The target was a bacterial response regulatory domain-containing protein.

Target sequence: MKILLVDDEKELVSTLAERLSLRDIEADWVTSGEEAIQNTESKTYDIAVLDVKMPKIGGIELKKKLEEKNPGLKYIFITGHGSEDDFKAASNEKGAEYYLVKPVNIDDLVIKMKEICLKKEQV

Starting nanobody (numbered sequentially, not by an antibody scheme): QVQLVESGGGLVQAGGSLRLSCAASGSSLSRYDIGWYRQAPGKQRDFLAVILSNGIASYADSVKGRFTISRDNAKNTAYLQMNSLKVEDTAVYYCAAIPEGYSDPRYWGQGTQVTVSS

Predicted structure:
């Protein structure tokens, strides 16, 4: 399982990557939407974990850009506390969005990643 | 390396309960996440539940509140408690072992039939 983490908060995203590695989960991390696009052009990922609120390119817009060129890539969003309802309203698209609320619990992230990979979304 | 055998299936009336077991041999399950799936005739295999090696579990919406996944690492066994069974739950039920860090099942059991009659 290969993960791309995208969050403009460097300490958060690097710490998540480190905790995932302790669970034998390979994760790359970047701090911008532009870097995420570049990484997906050179590597194949199973899941992208996207912070919703980022400078220039937010997580929702980033997903739209990534899915055009990355079929089969799955998405988990990270939202700020109190932003869950706004995120759900803005992200009401095919494929039902998985999300987590900050601060991110590593066990909650891991179970969501397992769910999205193990679940059949389409028949 | 890991062999999985499901048991506990059978015929049950709607509204009834069954407990399925998934016994492992060849290796310890302690480093595996365990999933339960089912397959009705002519349909794709559907995900039901997963339990991480640390005991945290998640469920498909179709079974949430009715099914409970659990594990007993000392007995090298996982379980699926199925309550409030419906005719729509009729299927072959499979357990799967997923190594930590993987997104796909690596080992599958042979399945156990569950038939729910009205």
């Amino acid at each position: 399982m290969k993960i791309l983490l995208v969050d403009d908060e460097k300490e958060l995203v690097s710490t998540l990557a480190e905790r995932l590695s302790l669970r034998d989960i390979e994760a790359d991390w970047v701090t911008s939407g532009e870097e995420a696009i570049q990484n997906t052009e050179s590597k194949t990922y199973d899941i992208a974990v996207l912070d919703v609120k980022m400078p220039k390119i937010g997580g929702i817009e980033l997903k739209k850009k990534l899915e055009e060129k990355n079929p089969g890539l799955k998405y988990i969003f990270i939202t700020g506390h109190g932003s869950e309802d706004d995120f759900k309203a803005a992200s009401n698209e095919k494929g039902a969005e998985y999300y987590l609320v900050k601060p991110v619990n590593i066990d909650d992230l891991v179970i969501k990643m397992k769910e999205i990979c193990l679940k059949k979304e389409q028949v | 390396q890991v062999q999985l055998v499901e048991s506990g299936g059978g015929l049950v009336q709607a509204g009834g309960s069954l407990r399925l077991s998934c016994a492992a041999s060849g290796s310890s399950l302690s480093r595996y996440d365990i999933g339960w799936y089912r397959q009705a005739p002519g349909k794709q295999r559907d995900f039901l539940a997963v339990i991480l090696s640390n005991g945290i579990a998640s469920y498909a919406d179709s079974v949430k509140g009715r099914f409970t996944i659990s594990r007993d690492n000392a007995k090298n066994t996982a379980y699926l408690q199925m309550n409030s069974l419906k005719v729509e739950d009729t299927a072959v039920y499979y357990c799967a072992a997923i190594p930590e860090g993987y997104s796909d099942p690596r080992y599958w059991g042979q399945g156990t039939q569950v038939t729910v009659s009205s």

All structures and binding changes described here were predicted computationally, and none was observed in an experiment.

## Variant 1: Asp33 to Val, Leu52 to Ile

In the starting nanobody, the first template, CDR1 Asp33 formed a salt bridge with target Lys114, and CDR2 Leu52 rested against target Val110, Ile111 and Lys114. Mutating them to Val and Ile reduced predicted binding. No reliable pose emerged. Losing the charge pair was a plausible cause, but the two mutations were not separated.

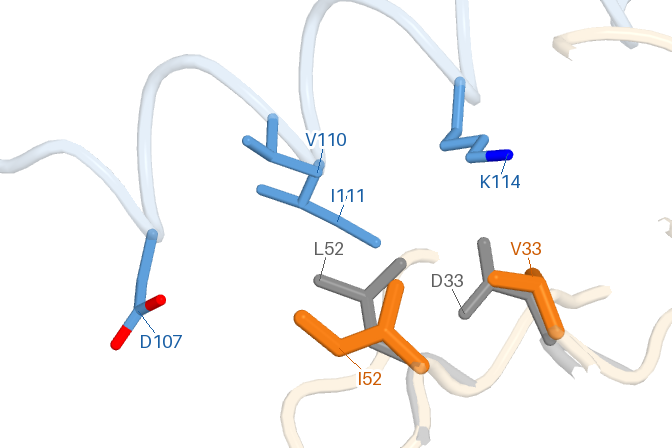
Asp33 to Val and Leu52 to Ile overlaid on the template's pose, with old side chains gray, new ones orange, and target Asp107, Val110, Ile111 and Lys114 blue. Dashes in these pictures mark polar contacts in a single prediction; some don't hold up in repeat predictions, and the text doesn't count them.

## Variant 2: Tyr102 to Asp

Tyr102 in CDR3 made a backbone hydrogen bond to target Lys114. With Asp there, predicted affinity increased, and the variant became the template. The hydrogen bond was unchanged, so the gain may have come from placing a negative charge near the lysine.

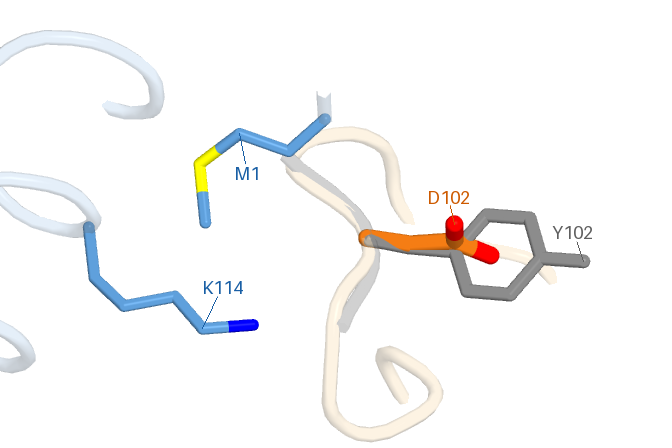
Tyr102 to Asp, with target Met1 and Lys114.

## Variant 3: Ser58 to Lys

Ser58 in CDR2 lay against target Ile111 and Glu115 and hydrogen-bonded to the latter. The Lys variant ranked far lower and could not be placed with confidence. Although its charge complemented the glutamate, lysine was probably too long for this spot.

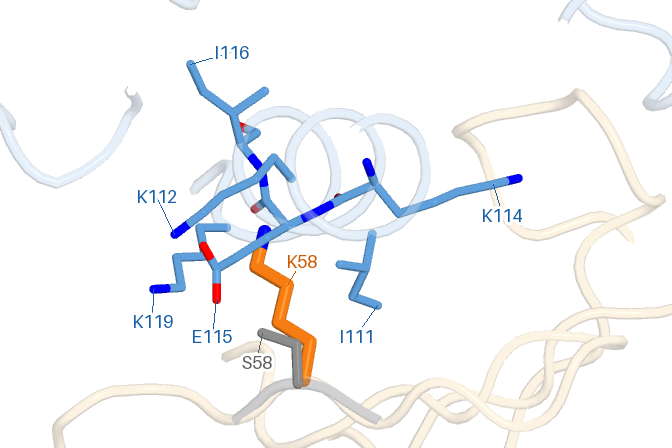
Ser58 to Lys overlaid on the template's pose, near target Ile111, Lys112, Glu115 and Lys119.

## Variant 4: Tyr59 to Ser

Tyr59 in CDR2 only grazed target Glu115 and Lys119. Serine improved predicted binding and was carried forward. It kept just a faint contact with Glu115, so the contacts did not explain the gain.

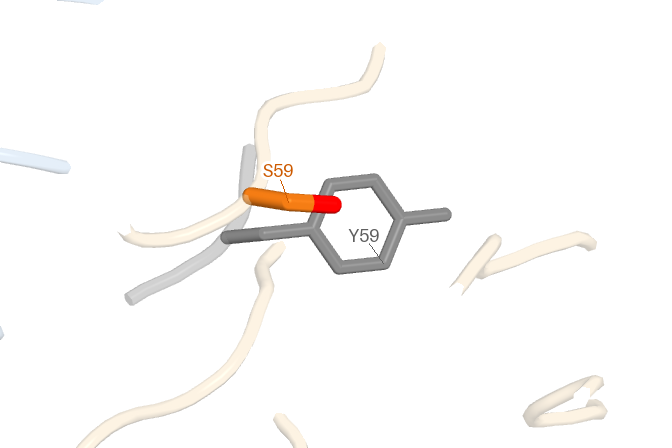
Tyr59 to Ser, with no target residue near enough to draw.

## Variant 5: Ala57 to Leu, Ser58 to Asp

In CDR2, Ala57 brushed target Ile111, while Ser58 contacted it and hydrogen-bonded to target Glu115. The double mutant was expected to be a much weaker binder. Leu57 remained peripheral. Asp58 gained a salt bridge to target Lys112 but sat close to the like-charged Glu115. Among other shifts, binder Asn54 lost its hydrogen bond to target Asp107. Trading serine's hydrogen bond for repulsion probably hurt, though Leu57 may have contributed.

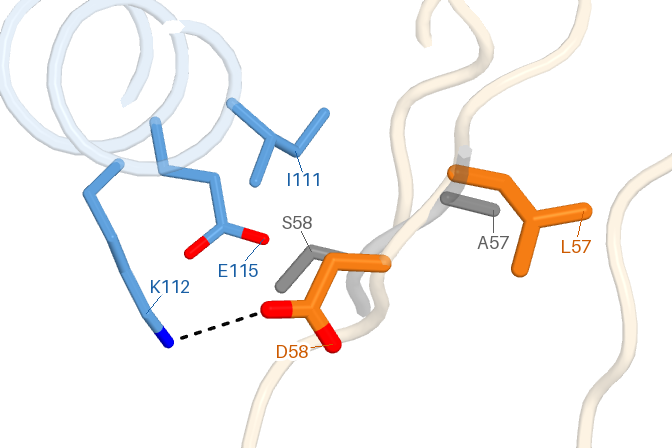
Ala57 to Leu and Ser58 to Asp, with target Ile111, Lys112 and Glu115.

## Variant 6: Pro99 to Arg, Asp104 to Arg

In CDR3, Pro99 made a backbone hydrogen bond to target Lys114, and Asp104 had no consistent partner. The variant with two arginines outperformed the template in silico and replaced it. Arg99 kept the backbone bond, Arg104 formed a salt bridge with target Glu121, and framework Tyr37 gained a hydrogen bond to the backbone of target Leu118. The new charge pair offered a likely explanation, although neither mutation was tested alone.

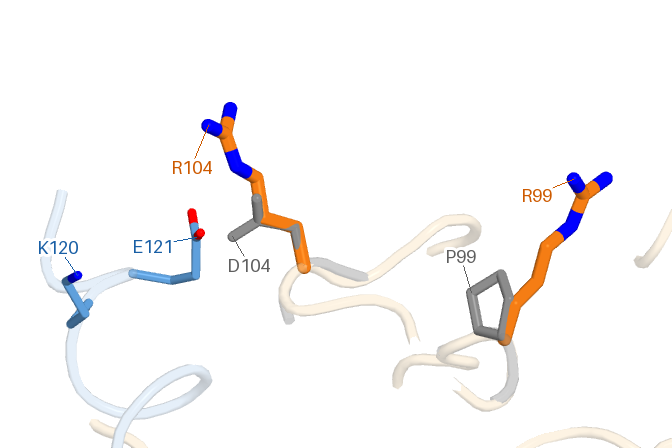
Pro99 to Arg and Asp104 to Arg, with target Lys120 and Glu121.

## Variant 7: Ser59 to Tyr, Gly101 to Leu

Binder Ser59 lightly touched target Glu115, and CDR3 Gly101 shared a backbone-to-backbone hydrogen bond with target Met1. Restoring Tyr59 and introducing Leu101 sharply decreased predicted affinity. The pose was uncertain. The reversion undid an earlier gain, and leucine may also have disrupted a loop shape that relied on glycine.

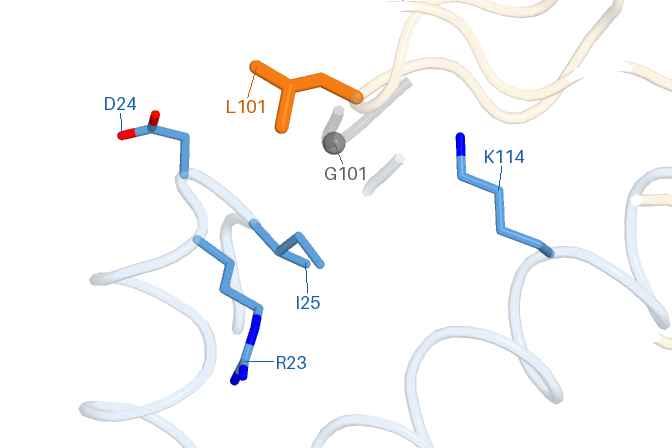
Gly101 to Leu, with target Arg23, Asp24, Ile25 and Lys114.

## Variant 8: Ile98 to Val, Ser103 to Gly

In CDR3, Ile98 leaned on target Leu118, and Ser103 on target Met1 and Cys117. The variant with both residues trimmed ranked higher and became the template. Val98 still reached Leu118, while Gly103 only skimmed all three target residues. Contacts alone did not account for the improvement; perhaps the smaller residues let the loop settle more easily.

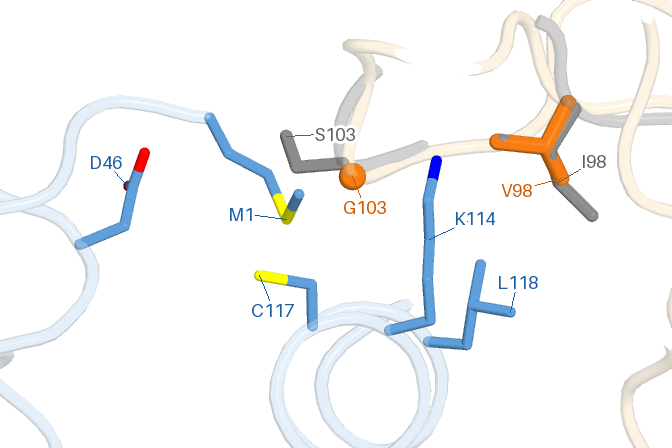
Ile98 to Val and Ser103 to Gly, with target Met1, Cys117 and Leu118.

## Variant 9: Arg31 to Asn, Asp102 to Thr

CDR1 Arg31 formed a salt bridge with target Asp24, and binder Asp102 made a backbone hydrogen bond to target Lys114. Predicted binding was reduced by this pair of mutations. Asn31 found no stable partner, while Thr102 kept the backbone bond. Removing either charge could have cost attraction to the target.

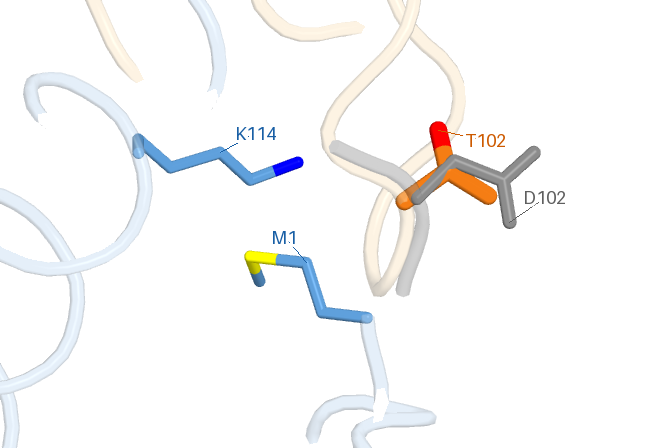
Asp102 to Thr, with target Met1 and Lys114.

## Variant 10: Arg31 to Pro, Asp102 to Phe

The same binder residues, partners of target Asp24 and Lys114, were changed to Pro and Phe. This variant underperformed greatly in silico. Phe102 kept the backbone bond and nestled against target Met1, Ile25, Met113, Lys114 and Cys117, but the Asp24 salt bridge disappeared, as did the bond from binder Asn54 to target Asp107. The added packing apparently could not offset the lost polar interactions, and proline may have distorted CDR1.

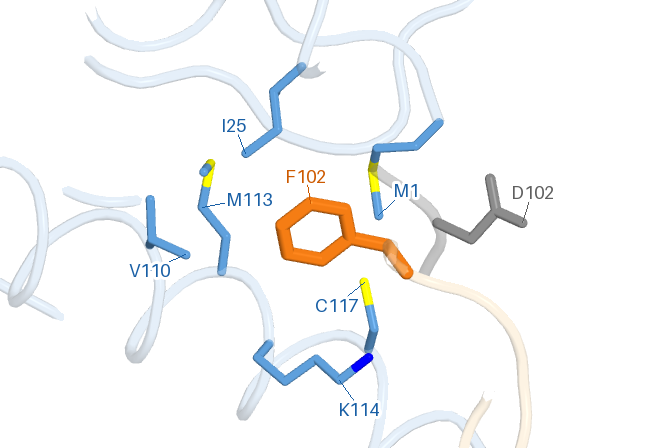
Asp102 to Phe, with target Met1, Ile25, Met113, Lys114 and Cys117.

## Variant 11: Asp33 to Trp

Binder Asp33, the salt-bridge partner of target Lys114, was mutated alone. Predicted affinity decreased steeply, and no dependable pose was found. Tryptophan removed the charge and probably crowded the lysine as well.

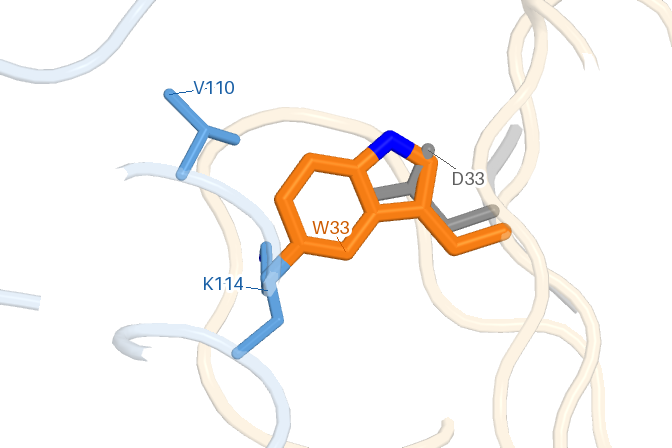
Asp33 to Trp, with target Val110 and Lys114.

## Variant 12: Val50 to Ser

Val50 in CDR2 sat against target Ile111 and Leu118. With serine, the nanobody was expected to be a far weaker binder. Ser50 retained only Leu118, binder Asn54 and Ile56 lost contact with target Asp107, and binder Arg31 lost its salt bridge. A small polar side chain likely suited this hydrophobic patch poorly, unsettling the wider interface.

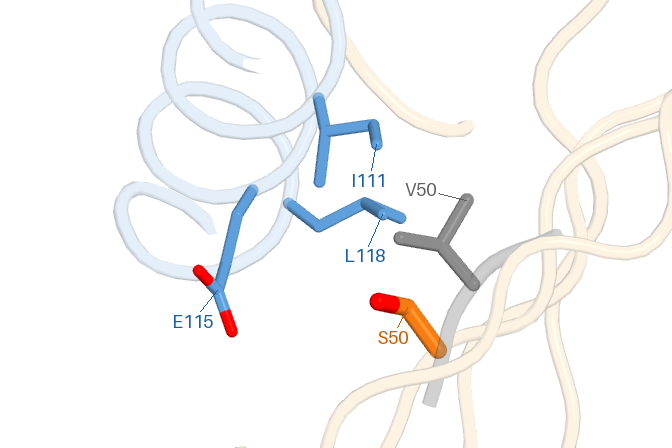
Val50 to Ser, with target Ile111, Glu115 and Leu118.

## Variant 13: Arg99 to Trp

Binder Arg99 engaged target Lys114 through a backbone hydrogen bond. Tryptophan left predicted binding essentially unchanged and was not adopted. Trp99 kept that bond and added one to target Asp24, while binder Arg31 lost its salt bridge to Asp24 and binder Glu100 no longer sat near that like charge. These effects may have roughly cancelled.

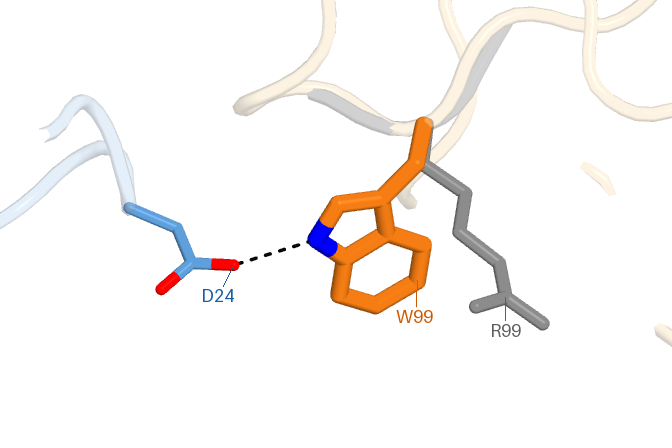
Arg99 to Trp, with target Asp24.

## Variant 14: Asp33 to Tyr, Gly103 to Leu

Binder Asp33 paired with target Lys114, and Gly103 made glancing contact with target Met1, Cys117 and Leu118. Enlarging both strongly reduced predicted binding. No trustworthy pose resulted. Loss of the salt bridge fitted the other Asp33 variants, though Leu103 could have added crowding.

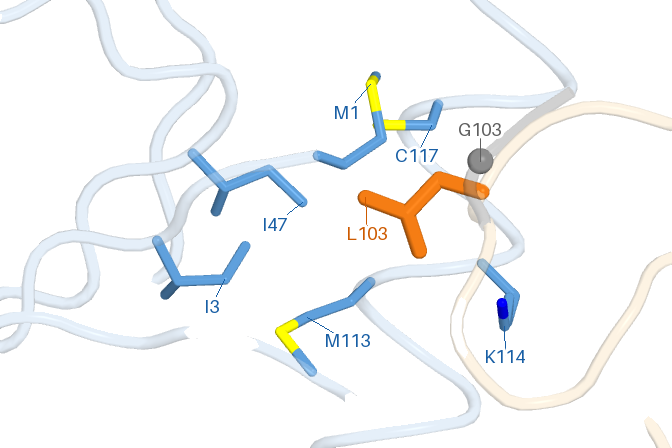
Gly103 to Leu, with target Met1, Ile3, Ile47 and Cys117.

## Variant 15: Leu52 to Ile, Asp102 to Thr

Binder Leu52 contacted target Val110, Ile111 and Lys114, and binder Asp102 held its backbone bond to that lysine. The variant ranked far below the template. Ile52 retained only Lys114, and Thr102 lost the backbone bond, merely brushing target Met1. Binder Arg31 and Asn54 also lost their polar contacts. Isoleucine's branching near the backbone may have fitted the target helix less well, but this could not be separated from the loss of Asp102.

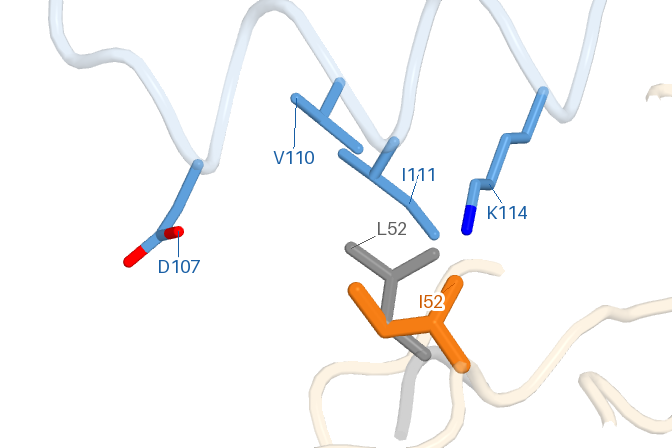
Leu52 to Ile, with target Asp107, Val110, Ile111 and Lys114.

## Final design

Variant 8 was the best overall, with predicted binding greatly improved over the start and a confidently modelled interface. It carried Tyr59 to Ser, Ile98 to Val, Pro99 to Arg, Tyr102 to Asp, Ser103 to Gly and Asp104 to Arg.

Final sequence: QVQLVESGGGLVQAGGSLRLSCAASGSSLSRYDIGWYRQAPGKQRDFLAVILSNGIASSADSVKGRFTISRDNAKNTAYLQMNSLKVEDTAVYYCAAVREGDGRPRYWGQGTQVTVSS

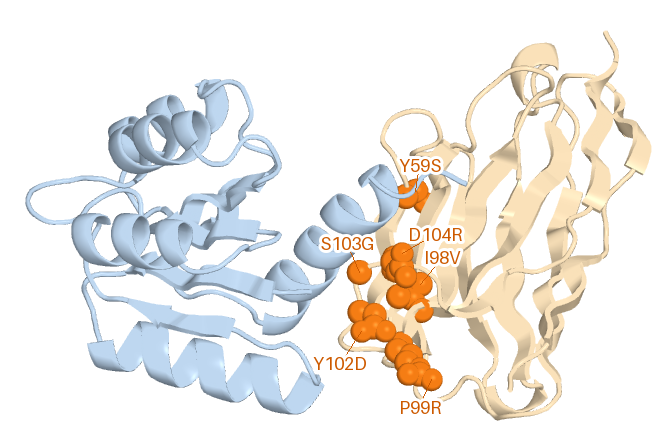
The final complex, with the target pale blue, the binder pale orange and the mutated side chains as orange spheres.

## What the predictions favored

The predictions favored a binder covering the target helix from Asp107 to Lys119. Its hydrophobic face, formed by Val110, Ile111 and Leu118, was met by nonpolar binder residues: Phe47, Val50, Leu52, Ile56, Val98 and Pro105.

Complementary charges surrounded this core. Target Lys114 took a salt bridge from binder Asp33 and backbone hydrogen bonds from CDR3, where Asp was preferred to Tyr at 102. Binder Arg31 and Arg104 paired with target Asp24 and Glu121, and binder Asn54 and Ser58 hydrogen-bonded to target Asp107 and Glu115. The best design had small residues at binder positions 58, 59, 101 and 103, whereas 99 tolerated Arg or Trp.

Single mutations argued against a bulky neutral residue at binder position 33, a small polar one at 50 and a long charged one at 58. Paired mutations suggested, less directly, avoiding Asp58, Ile52, leucine at 101 or 103, and giving up the charges of Arg31 and Asp102, even for more hydrophobic contact.